The target was an acyl carrier protein from Enterobacterales, or possibly one domain of it. The site was a mostly helical surface near its N-terminus, edged by loop residues, and the binder was a 119-residue nanobody.

Target sequence: MNELDEALSGYLVTQAAKVLKCSPDIIEWESDIDEYGFESMEVNQYCVDLNKFFSIKLTPVVFLEVNSLQGLSEYLKKHHFNRLEMTFL

Starting nanobody: QVQLQESGGGLVQAGGSLRLSCAASERIFGILALGWYRQAPGKEREFVATIDVVDDTNYADSVKGRFTISRDNAKNTVYLQMNSLKPEDTAVYYCAASIFRSGRSDYYWGQGTQVTVSS

Modelled complex:
Amino acid sequence: MNELDEALSGYLVTQAAKVLKCSPDIIEWESDIDEYGFESMEVNQYCVDLNKFFSIKLTPVVFLEVNSLQGLSEYLKKHHFNRLEMTFL
Amino acid sequence: QVQLQESGGGLVQAGGSLRLSCAASERIFGILALGWYRQAPGKEREFVATIDVVDDTNYADSVKGRFTISRDNAKNTVYLQMNSLKPEDTAVYYCAASIFRSGRSDYYWGQGTQVTVSS
Repeated sequence: MNELDEALSGYLVTQAAKVLKCSPDIIEWESDIDEYGFESMEVNQYCVDLNKFFSIKLTPVVFLEVNSLQGLSEYLKKHHFNRLEMTFL
Repeated sequence: QVQLQESGGGLVQAGGSLRLSCAASERIFGILALGWYRQAPGKEREFVATIDVVDDTNYADSVKGRFTISRDNAKNTVYLQMNSLKPEDTAVYYCAASIFRSGRSDYYWGQGTQVTVSS
């Protein structure tokens, strides 16, 4: 679903940039998150932010299986589709 | 694709108010930020205000306390309420959108609306 993909990616990029205190232009969708500055503290805060926004329960452990924002997007669509739909659509 | 159209500009006396609107041609998904920029004759375009997907706002120091950015997602519209206008606010005001698509940020600009503040 193109509209959900765009809304989710916009949010994930925006919030990552806020956690990293950087321009969204630096965020690389397909790259490993550690390549542009996500360390343990930033990953934990990112999960806190996502959990609050979507009303879900991620832990940093999710990033052992998905290592990019693209991968996280696919994980969220697979496991939390109804929450995403309620939030964006 | 996405087209942005500004309206609400015009001539106003110093101390007055205007509200600018920017309508998007379609619903915009993937928004990173929506904003307003302005350009006075002979000067570079400068940042005025932004609002992001979680409604966090940011303002240039020169307009803080006088201008307010907001949006109405149902109408695909972003607004700039401009109060206590000064002659220095005279400029063409541009609506801008930063949108994340296909793994990168793209930028879209409106054509601009003139705001003139007389003494």

The site ran along the target helix from E3 to K18, with P24, D25 and W29 nearby. Numbering is sequential along each chain and follows no antibody scheme. Every structure and binding outcome here came from prediction, and none was measured. Each design was built on, and compared with, the best one so far, called the working design.

G30A+R101K ranked worse than the starting nanobody. In CDR1, G30 had made a backbone-to-backbone hydrogen bond with target E6, and in CDR3, R101 had formed a salt bridge with the same glutamate. The variant could not be placed reliably on the target, and neither substitution could be blamed alone.

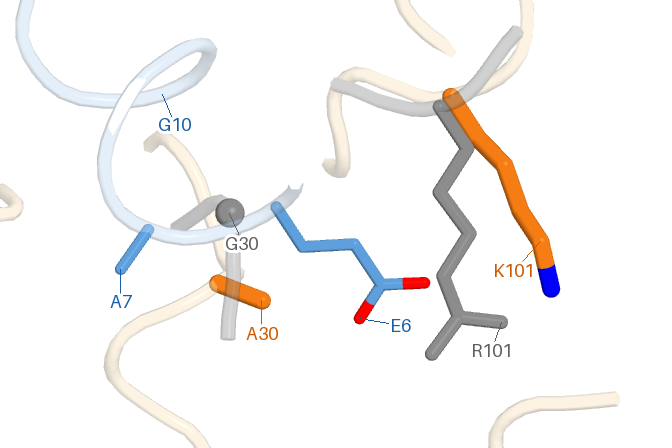
G30A+R101K beside target E6, A7 and G10, with old side chains in gray, new ones in orange and target residues in blue. These views use one predicted model apiece and draw its polar contacts as dashes; the text counts only contacts that most of the models share.

D56W+F100Q underperformed in silico. D56 in CDR2 had paired with the charge of target K18, while F100 in CDR3 had rested against target S9, V13 and W29. No dependable binding mode emerged. Losing the acid, losing the aromatic ring or both could have been responsible.

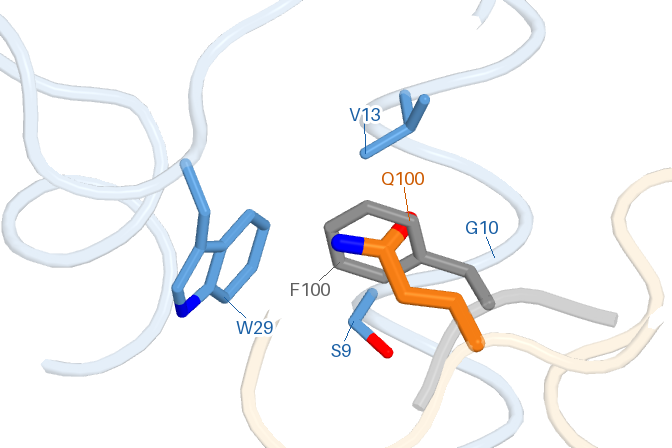
F100Q with target S9, G10, V13 and W29.

With D52F, predicted affinity fell. This CDR2 aspartate had lain against target T14 and formed a salt bridge with K18, and the modelled complex became uncertain without it. Phenylalanine cannot pair with a lysine's charge in the same way, and it may also have been too bulky.

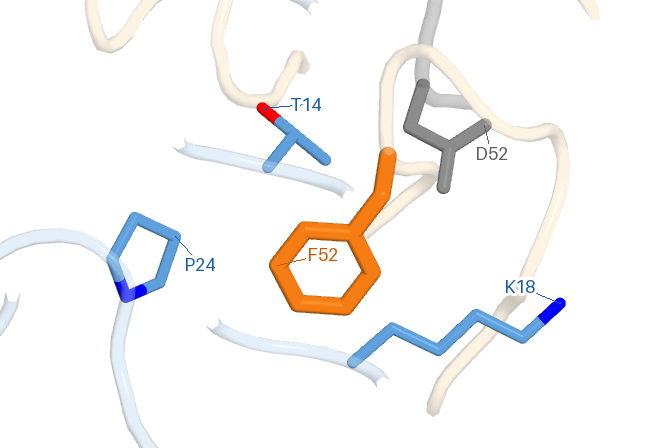
D52F near target T14, K18 and P24.

I31L+L32I ranked better and became the working design. In CDR1, L31 only grazed target G10 and T14, as I31 had. L32 had sat against target G10 and V13, whereas I32 met P24, and binder R27 gained a hydrogen bond to the backbone of target F88. The altered branching may have reseated the loop, though the two substitutions were not tested separately.

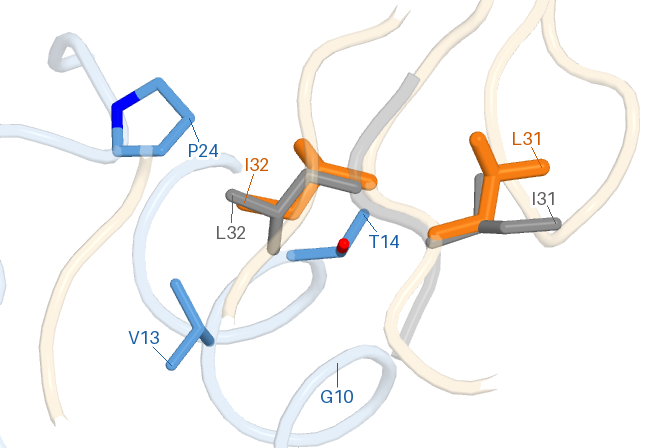
I31L+L32I with target G10, V13, T14 and P24.

V53I+V54L was predicted to strengthen binding and was carried forward. In the working design, CDR2 residues V53 and V54 had touched target T14 and Y11, respectively. I53 and L54 each reached both, and L54 also lay along target K18. The longer side chains probably covered more of the nonpolar surface offered by the tyrosine ring, threonine methyl and lysine stem.

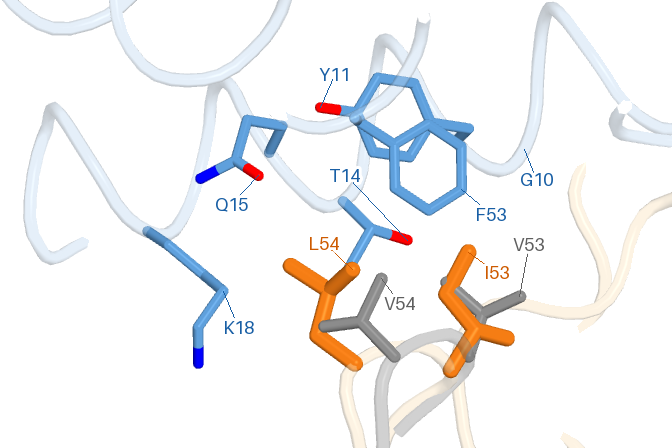
V53I+V54L among target residues including Y11, T14 and K18.

A33S outperformed the working design in silico and was kept. Neither alanine nor serine at this CDR1 position made a steady contact with the target, so the contacts did not explain the gain.

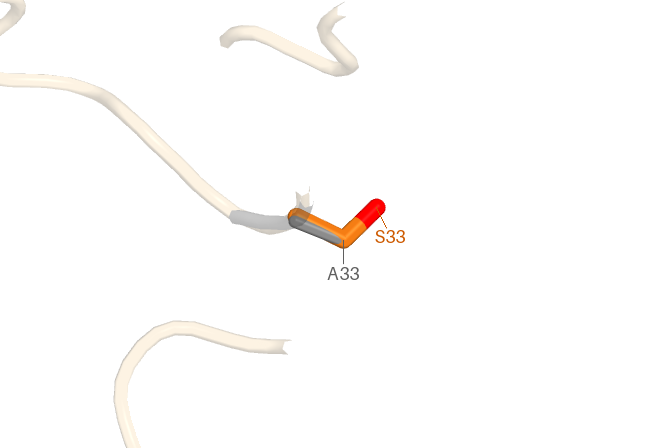
A33S, with no target residue close enough to be drawn.

L54N ranked far lower. The asparagine made a hydrogen bond to target Q15 but gave up the leucine's packing against Y11, T14 and K18. Binder D52 and D56 also stopped packing against target T14 and K18, respectively. The new polar contact apparently could not replace a hydrophobic side chain that helped seat CDR2.

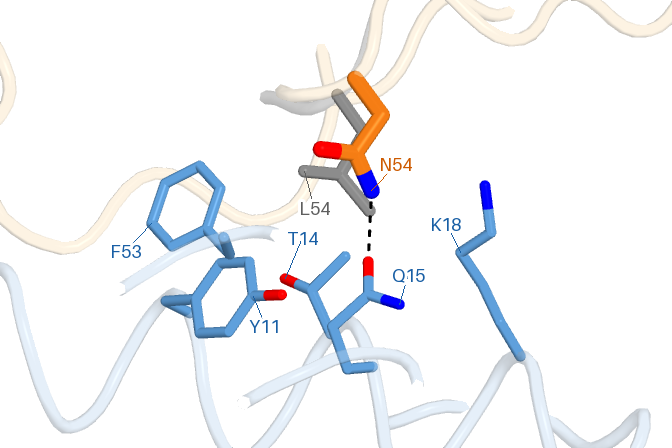
L54N with target Y11, T14, Q15, K18 and F53.

Predicted affinity fell steeply with I32G. Removing the side chain took away its contact with target P24, and the nanobody no longer had a credible placement. Glycine may also have made CDR1 too flexible to hold its shape.

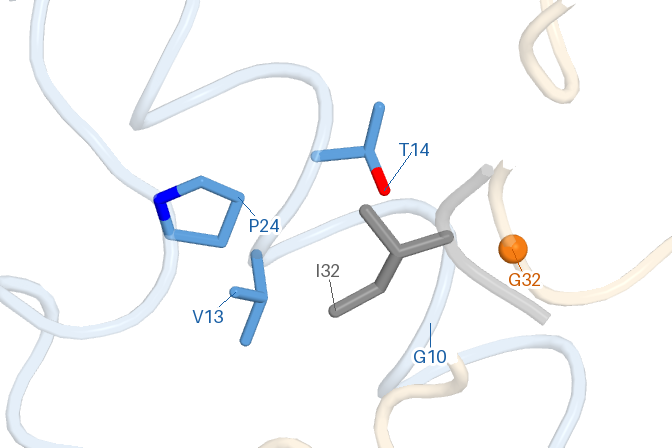
I32G near target G10, V13, T14 and P24.

G30L+F100D ranked far worse. G30 had skimmed target E6, A7 and G10, and F100 had covered target S9, V13 and W29. The variant gave no trustworthy complex. Leucine may have crowded the helix, and aspartate would put a charge against a largely nonpolar patch, but these effects could not be separated.

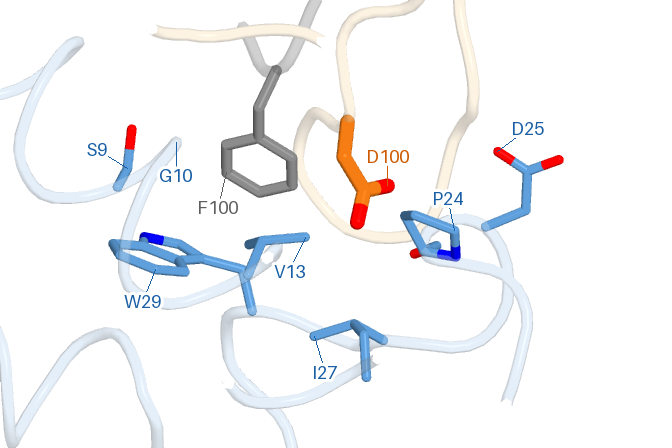
F100D, with the variant laid onto the earlier design's pose, near target residues including S9, V13 and W29.

F100V+R101H underperformed by a wide margin in silico. V100 kept contact with target S9 but no longer reached V13 or W29. H101 formed a hydrogen bond to target E6, which R101 had only brushed in the working design. The missing ring was a plausible cause, although the histidine could have contributed.

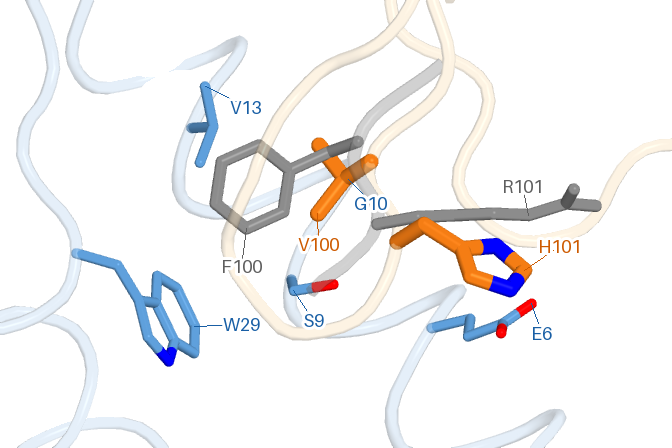
F100V+R101H with target E6, S9, G10, V13 and W29.

R101K alone left the ranking about the same and was not kept. The arginine's marginal contact with target E6 gave way to no steady contact, suggesting that the position now contributed little. This cast suspicion on G30A in the earlier pair without settling the matter, since R101 had still formed a salt bridge in the starting nanobody.

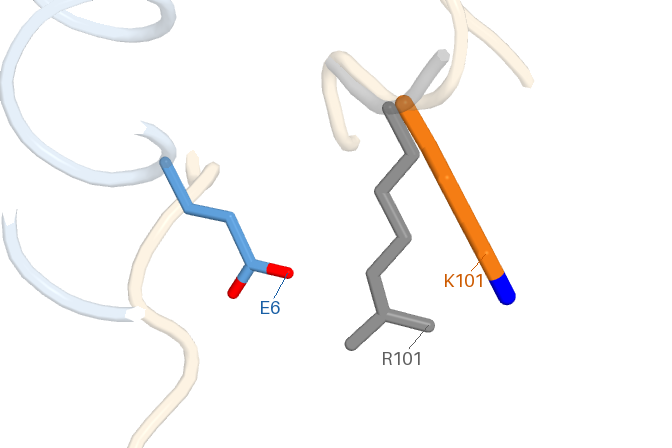
R101K beside target E6.

G103R was predicted to weaken binding. The CDR3 glycine had lightly touched target W29, while the arginine lay against target E30 and formed a salt bridge with it. These added contacts did not explain the decline. Perhaps the loop needed the backbone freedom of glycine.

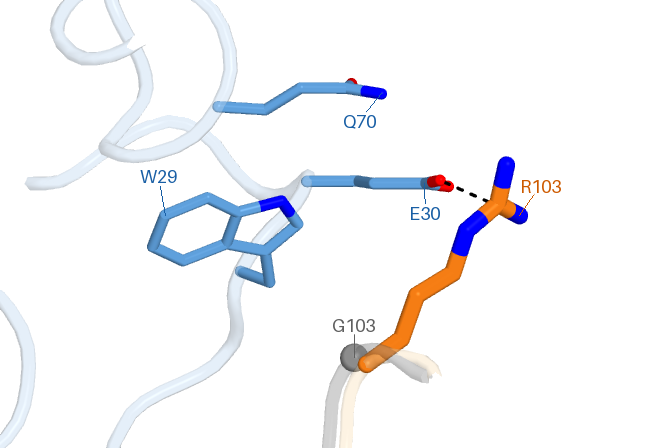
G103R near target W29, E30 and Q70.

With F100L, the design ranked far lower. Leucine still met target S9 and V13 but lost W29, and new packing by binder I32 against target G10 and V13 did not compensate. This single substitution suggested that hydrophobicity was not enough at position 100, and that an aromatic ring reaching the tryptophan mattered.

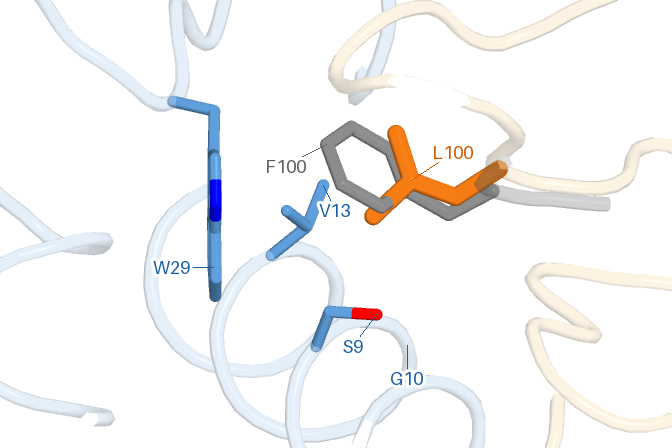
F100L with target S9, G10, V13 and W29.

G30K+L31G caused a large fall in predicted affinity. Both original residues had made only glancing contact with the target helix, yet the variant could not be positioned with confidence. Lysine may not have fitted where the loop approached the helix, or removing L31 may have cost CDR1 some internal support.

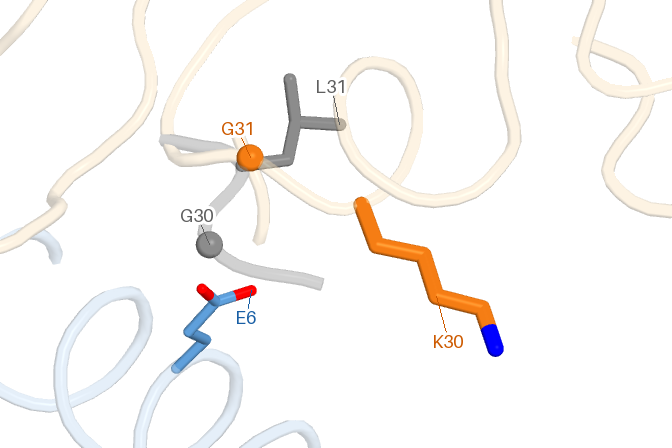
G30K+L31G near target E6, with the variant laid onto the earlier design's pose.

D52Q ranked far worse. The glutamine lost the salt bridge to target K18 and only grazed T14 and P24, while binder L54 traded its contact with target K18 for Q15. Together with D52F, this suggested that the position needed a short, negatively charged side chain.

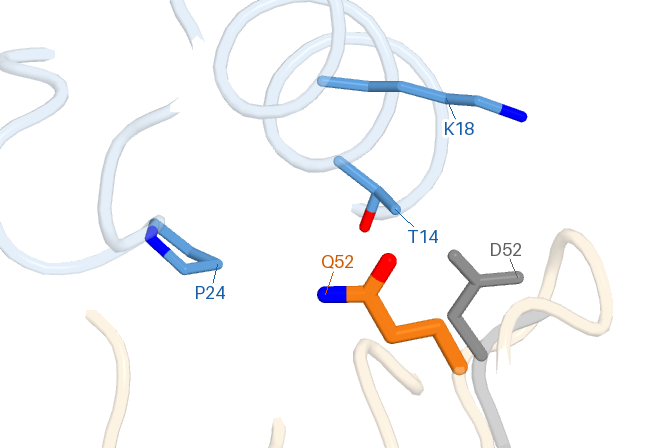
D52Q with target T14, K18 and P24.

F100Y+Y107T underperformed in silico. Y100 preserved the contacts with target S9, V13 and W29, while T107 lost the faint contact that Y107 had made with target D25. The cost could have come from the added hydroxyl at position 100 or from the smaller CDR3 residue at 107.

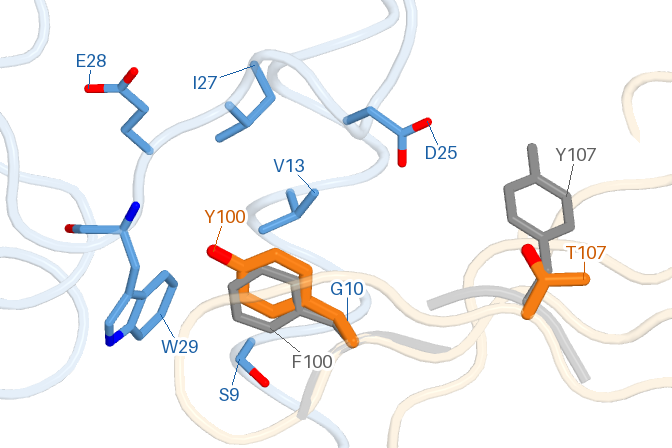
F100Y+Y107T among target residues including S9, V13, D25 and W29.

The best design overall carried I31L+L32I+A33S+V53I+V54L. It ranked far better than the starting nanobody, and its interface was predicted with moderate confidence.

Final nanobody: QVQLQESGGGLVQAGGSLRLSCAASERIFGLISLGWYRQAPGKEREFVATIDILDDTNYADSVKGRFTISRDNAKNTVYLQMNSLKPEDTAVYYCAASIFRSGRSDYYWGQGTQVTVSS

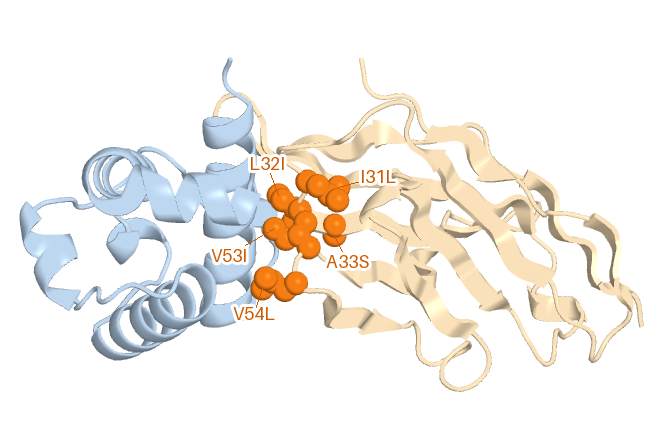
The whole final complex, with the target in pale blue, the binder in pale orange and side chains that differ from the start as orange spheres.

The predictions favored a binder that combined hydrophobic packing along the target helix with acids at target K18. In CDR2, that meant D52 and D56 for the salt bridges, and the larger aliphatic I53 and L54 over target Y11 and T14. In CDR3, it meant phenylalanine at 100 against target S9, V13 and W29, with S105 hydrogen-bonded to target D25. The favored CDR1 had a branched hydrophobic residue at 32 against target P24, flanked by L31 and S33, while R27 and F29 met target F88 and E3.

The predictions disfavored replacing the acid at binder position 52, putting a polar residue at 54, stripping the side chain from 32, removing the ring at 100 or placing arginine at 103. Every design that replaced binder G30 also ranked lower, though always alongside another substitution. A new hydrogen bond or salt bridge was not enough to raise predicted affinity, particularly where existing packing was lost.